User: What is the target, and where does the binder sit on it?

Model: It is an Smr domain-containing protein from Brachyspira, possibly just one domain of it. The binder, a nanobody, sits against a site made of helices and neighbouring loops. All structures and binding outcomes here are computed from modelled interfaces, not measured.

User: Here is the target: MLNKYDFHGKSAKETKLELINILETLINNNFSNSIEIVFGRGLHSINNKPILRHVVIRVVKKYKKIGHIKKYFLRKRTLGGSIIVRLYNQ

And the starting nanobody: QVQLQESGGGLVQAGGSLRLSCAASGSLLLFYKLGWYRQAPGKQRELVAVIKGRKIKYADSVKGRFTISRDNAKNTVYLQMDSLRPEDTAVYYCNAERASDGSVTYWGQGTQVTVSS

Modelled complex:
Amino acid sequence: MLNKYDFHGKSAKETKLELINILETLINNNFSNSIEIVFGRGLHSINNKPILRHVVIRVVKKYKKIGHIKKYFLRKRTLGGSIIVRLYNQ
Amino acid sequence: QVQLQESGGGLVQAGGSLRLSCAASGSLLLFYKLGWYRQAPGKQRELVAVIKGRKIKYADSVKGRFTISRDNAKNTVYLQMDSLRPEDTAVYYCNAERASDGSVTYWGQGTQVTVSS
């Protein structure tokens, strides 16, 4: 079972700041497995989607660009309501 | 906030070597894009080398002669400079850009490298 981090109902600012803290903590602790980041499918919700999905992907991309994330993809089983993120070994 | 301190500069004859160090405090370099820049008198500051995770890029003028590296345990980035030429004479600056912030950069005070012919 993957470590899961659920952001349903959180603001874009909360999600950004908390996700950055989670990623940097995992990176600093040499976590090298996959995690799931949950934000929901809410296609017609202004509070959850696509704003949260966009925020999450933007943060993940930044950490991929500096070499800490190997890959990420939208999870099929959540119909795009979460992503799986694979971290590099440090 | 990260604070950067360069060291290792000095006077060296052409063909010689120097190793620059940039020690960081206040934050972990692990979360930064790291680079070395240089500025000769009367010239614009120019990129020498950048390390971004597993990717490294060098200026064409230093490829094959300079090597950037990082020691995360010592929170320090290095520039190994071999086969030095008089045109490498400059003040060398360490630079760090935080991944999360994108546009916020931090600079060291610089260290002088002088290559005599």

Numbering runs sequentially along each chain, without an antibody scheme. Binder K52 in CDR2 rests against target K65 and I66, while G102 in CDR3 has no lasting contact. Does K52→E + G102→P weaken predicted binding?

Model: No, it is predicted to strengthen it, and this mutant becomes the current lead. E52 keeps the same partners and P102 stays clear of the target. Binder F31 gains target Y63 and H68, while binder L30 loses target I27. An acid plausibly suits K65 better than another lysine, and proline may stiffen CDR3, but their contributions cannot be separated.

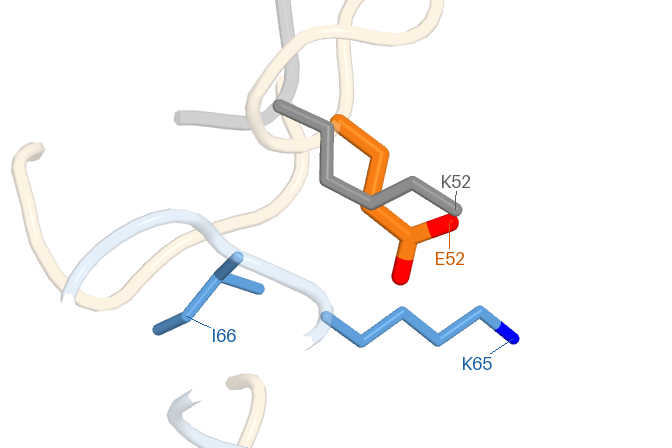
K52→E beside target K65 and I66, with the old side chain gray, the new one orange and target residues blue. Only one of the repeated predictions is pictured each time, with dashes for its possible hydrogen bonds; the text counts only contacts that most of the models share.

User: Binder G53 grazes target K65, I66 and G67, and R98 in CDR3 forms a salt bridge with target E24. Where does G53→S + R98→K stand against the current lead?

Model: Far behind in predicted binding. No reliable placement emerges for this mutant. Serine may restrict a backbone that needs glycine's freedom, or lysine may reach E24 less well than arginine.

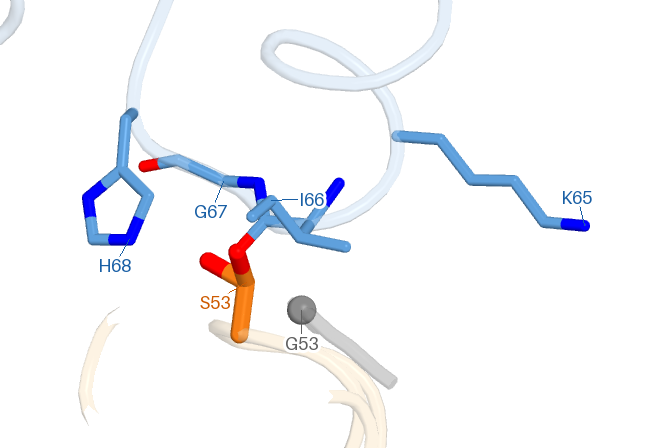
G53→S with target K65, I66, G67 and H68.

User: Binder A99 lies against target I66. Is G53→L + A99→D, which also replaces that lightly touching glycine, stronger or weaker?

Model: Weaker, by prediction. L53 meets target G67 and H68, and D99 keeps I66 and hydrogen-bonds to H68. However, binder L30 loses its backbone hydrogen bond to H68, and binder F31 and E52 lose target Y63 and K65 respectively. The new contacts seem to come at the expense of the existing fit.

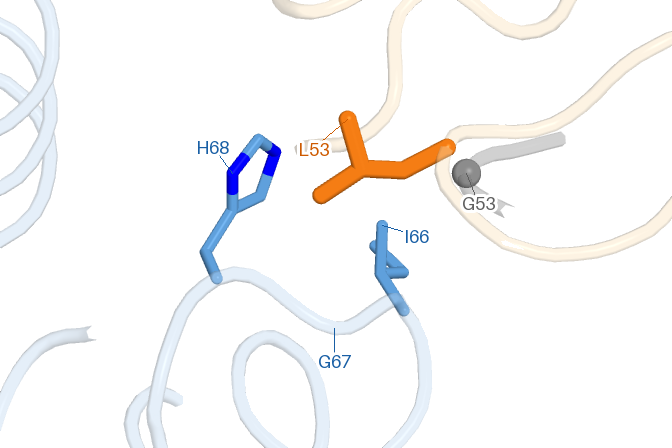
G53→L with target I66, G67 and H68, the old binder overlaid on the new pose.

User: In CDR1, binder L30 holds target H68 through packing and a backbone hydrogen bond, and F31 nestles among target E24, I27, Y63 and H68. Is L30→N + F31→Y enhancing, neutral or detrimental?

Model: Strongly detrimental in the prediction, with no trustworthy docked arrangement. Both mutations add polarity, which may be costly against a partly hydrophobic surface.

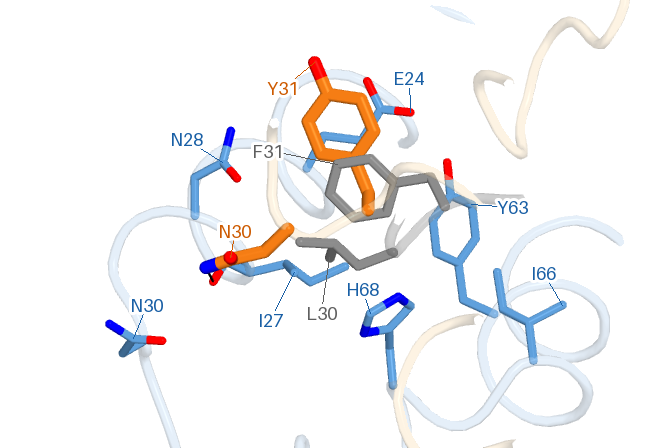
L30→N + F31→Y with target E24, I27, N28, N30, Y63, I66 and H68.

User: Binder S100 touches target I20 and Y63 and has a backbone hydrogen bond with K62. Should S100→A improve, impair or maintain binding?

Model: It likely maintains predicted binding, so the current lead stays. A100 keeps I20 and Y63 but drops the hydrogen bond, suggesting that neither that bond nor the serine hydroxyl is essential.

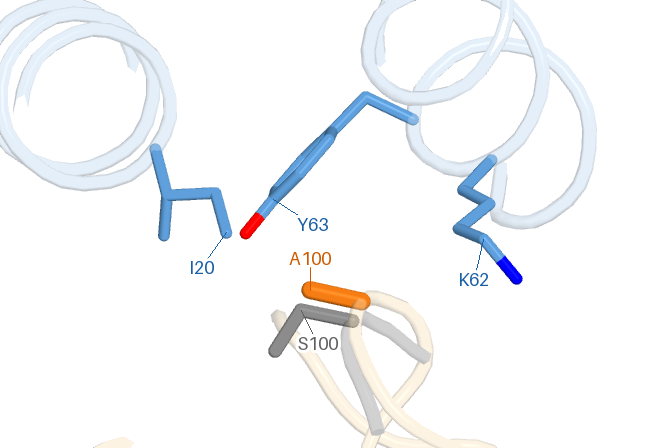
S100→A with target I20, K62 and Y63.

User: Back to binder L30, on target H68, and G53, skimming target K65 to G67. Does L30→P + G53→I make a weaker binder?

Model: Yes, it is predicted to be much weaker, and its position on the target is uncertain. Proline lacks a backbone NH and constrains the loop, while isoleucine adds branched bulk where there was none. Either could upset the fit.

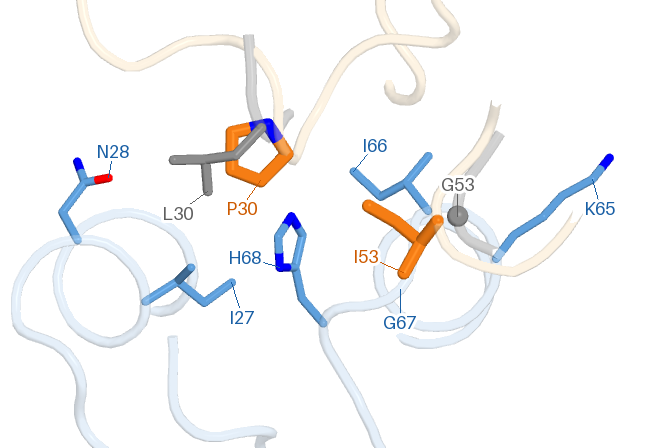
L30→P + G53→I overlaid on the earlier design's pose, with target I27, N28, K65, I66, G67 and H68.

User: Binder L28 in CDR1 only brushes target N28. Where does L28→N stand?

Model: Ahead in predicted binding, and it becomes the current lead. The binder's new asparagine hydrogen-bonds to target N28. An amide probably makes better use of this polar neighbour than leucine can.

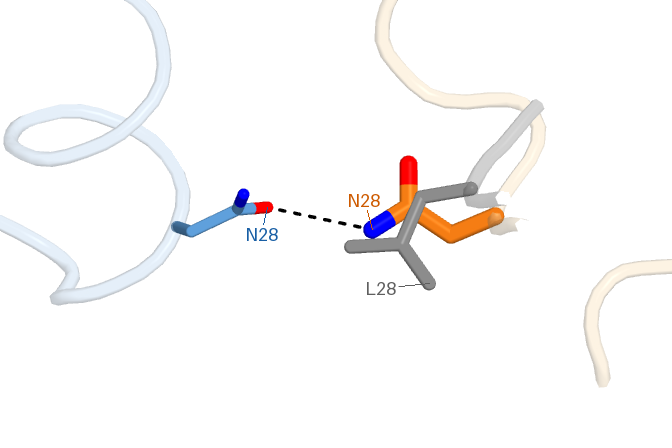
Binder L28→N beside target N28.

User: Binder A99 contacts target I66, and S100 contacts target I20, Y63 and K62. Is A99→V + S100→A stronger or weaker?

Model: It is modelled as weaker. V99 adds target K62, A100 keeps the serine's contacts, and binder E52 gains a salt bridge with target K65, while binder R54 leaves target Y88. These changes do not clearly explain the decline.

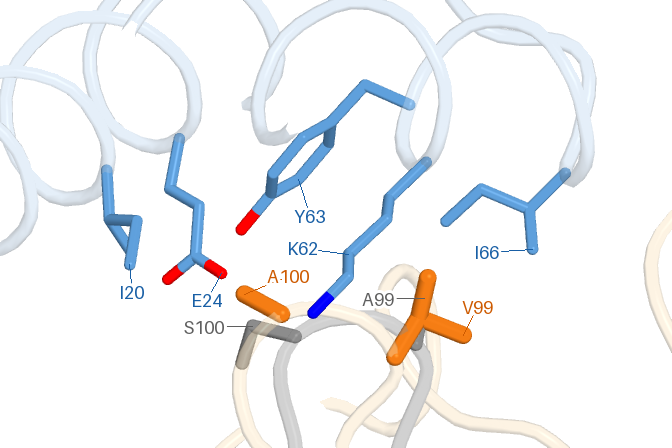
A99→V + S100→A with target I20, E24, K62, Y63 and I66.

User: Binder N28 now hydrogen-bonds to target N28, and G53 still grazes target K65 to G67. How would you classify N28→H + G53→V?

Model: As highly detrimental to predicted binding. H28 makes no persistent contact. V53 forms a backbone hydrogen bond with target I66 and presses on I66, G67 and H68, but binder F31 loses I66 and binder E52 loses target K65. The missing amide bond and crowding at 53 could both contribute.

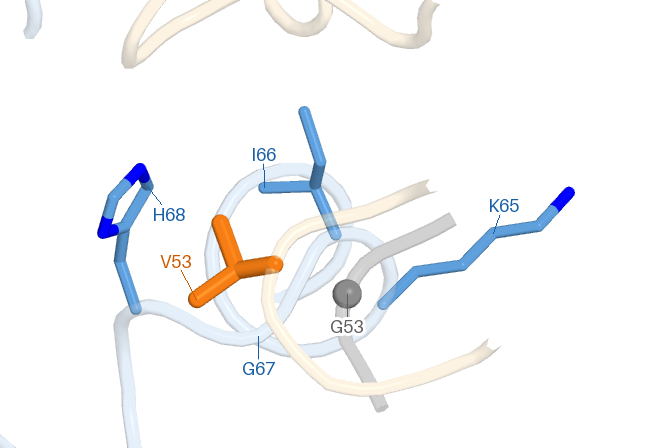
G53→V with target K65, I66, G67 and H68.

User: Would N28→T + A99→V improve, impair or maintain binding, given binder N28's bond to target N28 and A99's contact with target I66?

Model: The prediction is that it roughly maintains it, leaving the current lead in place. T28 hardly reaches target N28, and binder S100 loses its bond to target K62. Meanwhile V99 covers target Y63 and I66, and binder E52 pairs with target K65. Gains and losses may cancel.

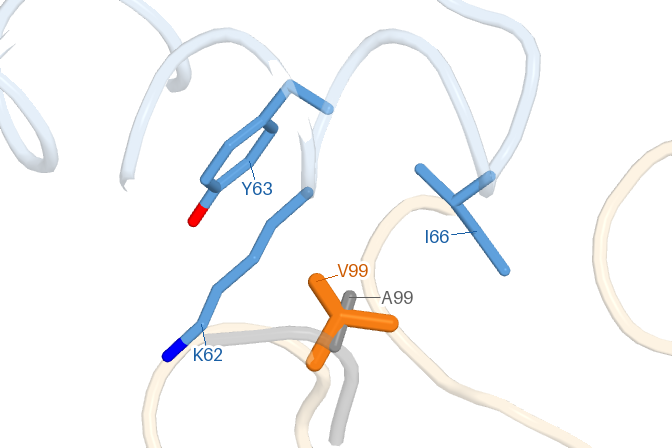
A99→V with target K62, Y63 and I66.

User: Binder L30 holds target H68, and S100 sits by target I20, K62 and Y63. Is L30→V + S100→N a weaker binder?

Model: Yes, much weaker in the prediction. Yet V30 retains both interactions with H68, and N100 keeps its predecessor's contacts while adding hydrogen bonds to target E24 and Y63. The contacts do not account for this result.

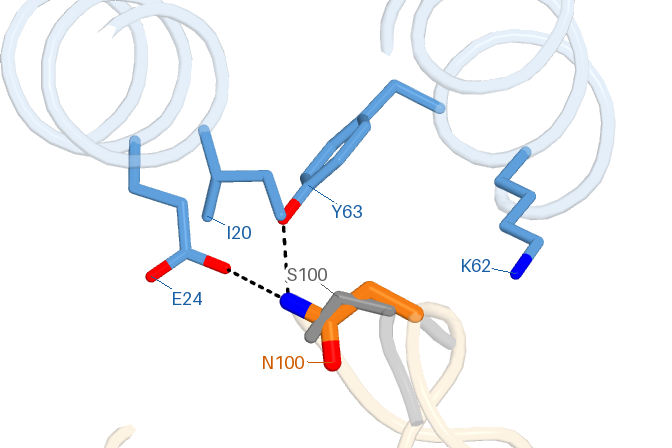
S100→N with target I20, E24, K62 and Y63.

User: In the current lead, binder F31 touches target E24, I27, N28, Y63, I66 and H68. Where does F31→L stand?

Model: It is predicted to fall far behind. Leucine keeps only E24 and I27. Binder L30 picks up I27, but binder S100 loses Y63. This single mutation suggests that hydrophobicity alone is not enough, and that the broad phenyl ring is what spans the site.

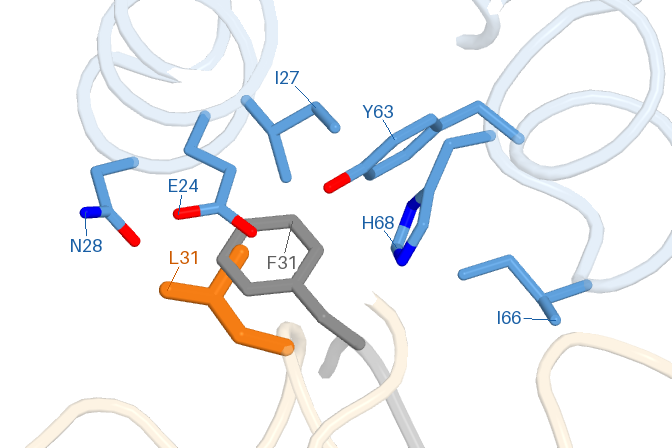
F31→L with target E24, I27, N28, Y63, I66 and H68.

User: Binder R98 pairs with target E24, and S100 lies against target I20 and Y63 while bonding to K62. Is R98→M + S100→R stronger or weaker?

Model: Expected binding is far weaker, and the mutant finds no convincing pose. Methionine cannot form the salt bridge, and arginine at 100 may be too large or be repelled by K62.

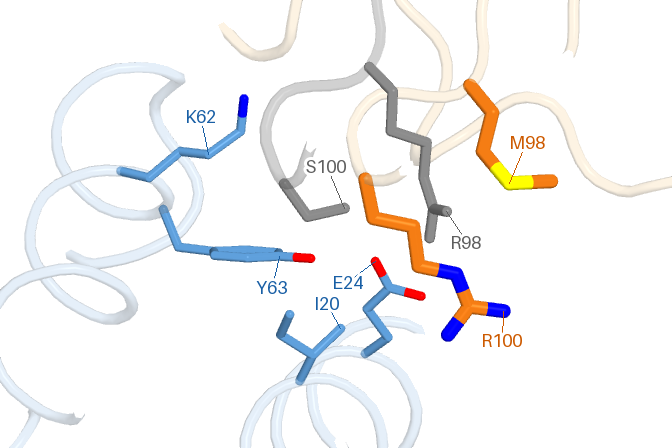
R98→M + S100→R with target I20, E24, K62 and Y63.

User: Binder L34 in CDR1 has no stable target contact, whereas R98 has that bridge to target E24. Is L34→V + R98→K enhancing, neutral or detrimental?

Model: Detrimental, as computed. Neither new residue holds the target. Binder E52 shifts from target K65 to a salt bridge with K62, binder R54 bonds to the backbone of target I66 and G67, and binder F31 loses target Y63 and I66. Positive charge alone seems insufficient to hold E24, although V34 could also alter the loop's support.

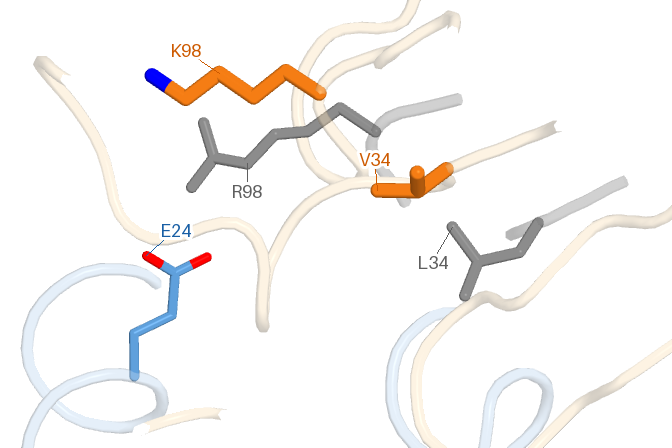
L34→V + R98→K with target E24.

User: Binder K55 in CDR2 makes no regular contact with the target. Should K55→E improve, impair or maintain binding?

Model: Predicted binding stays about level, so the mutation is not kept. E55 just reaches target K65, and binder E52 forms a salt bridge with that lysine. The charges look compatible but bring no clear benefit.

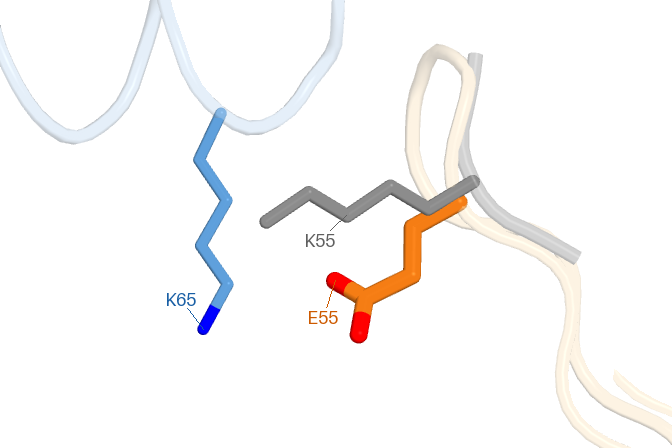
K55→E beside target K65.

User: Does K55→E + A99→V, changing that non-contacting binder lysine and the alanine on target I66, weaken binding?

Model: No, it is predicted to bind more strongly, and it becomes the current lead. V99 covers target Y63 and I66, E55 grazes target K65, and binder E52 bridges to K65. Binder R54 loses target Y88, and binder S100 loses target K62 and Y63. Since K55→E alone is neutral, valine's larger hydrophobic surface may help, but valine is never tested alone and brings no net gain with its other partners. The E52 bridge also appears in mutants that do not improve.

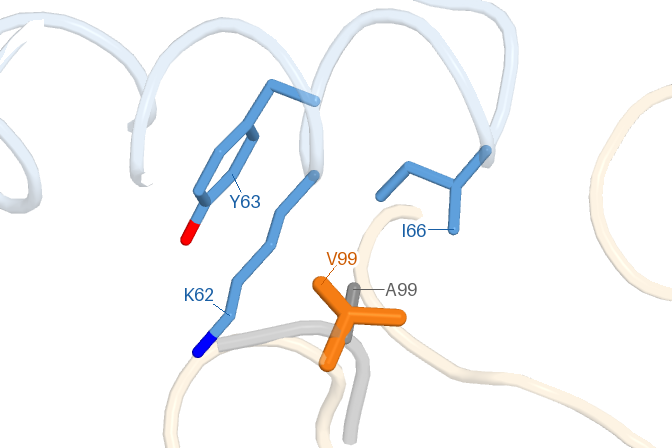
A99→V with target K62, Y63 and I66.

User: Which design is best overall, and what does this target want?

Model: The best carries L28→N + K52→E + K55→E + A99→V + G102→P. Its predicted binding is far better than the starting nanobody's, with moderate confidence in the modelled interface.

Its sequence is: QVQLQESGGGLVQAGGSLRLSCAASGSNLLFYKLGWYRQAPGKQRELVAVIEGREIKYADSVKGRFTISRDNAKNTVYLQMDSLRPEDTAVYYCNAERVSDPSVTYWGQGTQVTVSS

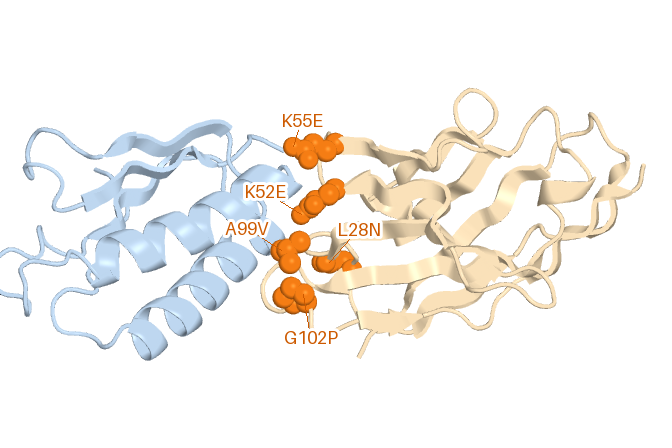
The whole final complex, with the target pale blue, the binder pale orange and side chains that differ from the start as orange spheres.

The predictions favor phenylalanine at binder position 31, spanning the target's helices from I27 to Y63 and I66, and asparagine at 28 to hydrogen-bond with target N28. Both preferences rest on single mutations.

Combined mutations give less direct support for leucine at binder 30 on target H68, arginine at 98 for target E24, and glutamate at 52 near target K65. Valine at 99 suits target Y63 and I66 when accompanied by binder E55, and a small residue at 100 fits beside target I20. Binder P102 is carried along without an established role.

They argue against shrinking binder F31 to leucine and, more tentatively, against replacing G53, L30 or R98 or enlarging S100. Extra contacts alone are a poor guide, since several mutants gain them while losing predicted affinity.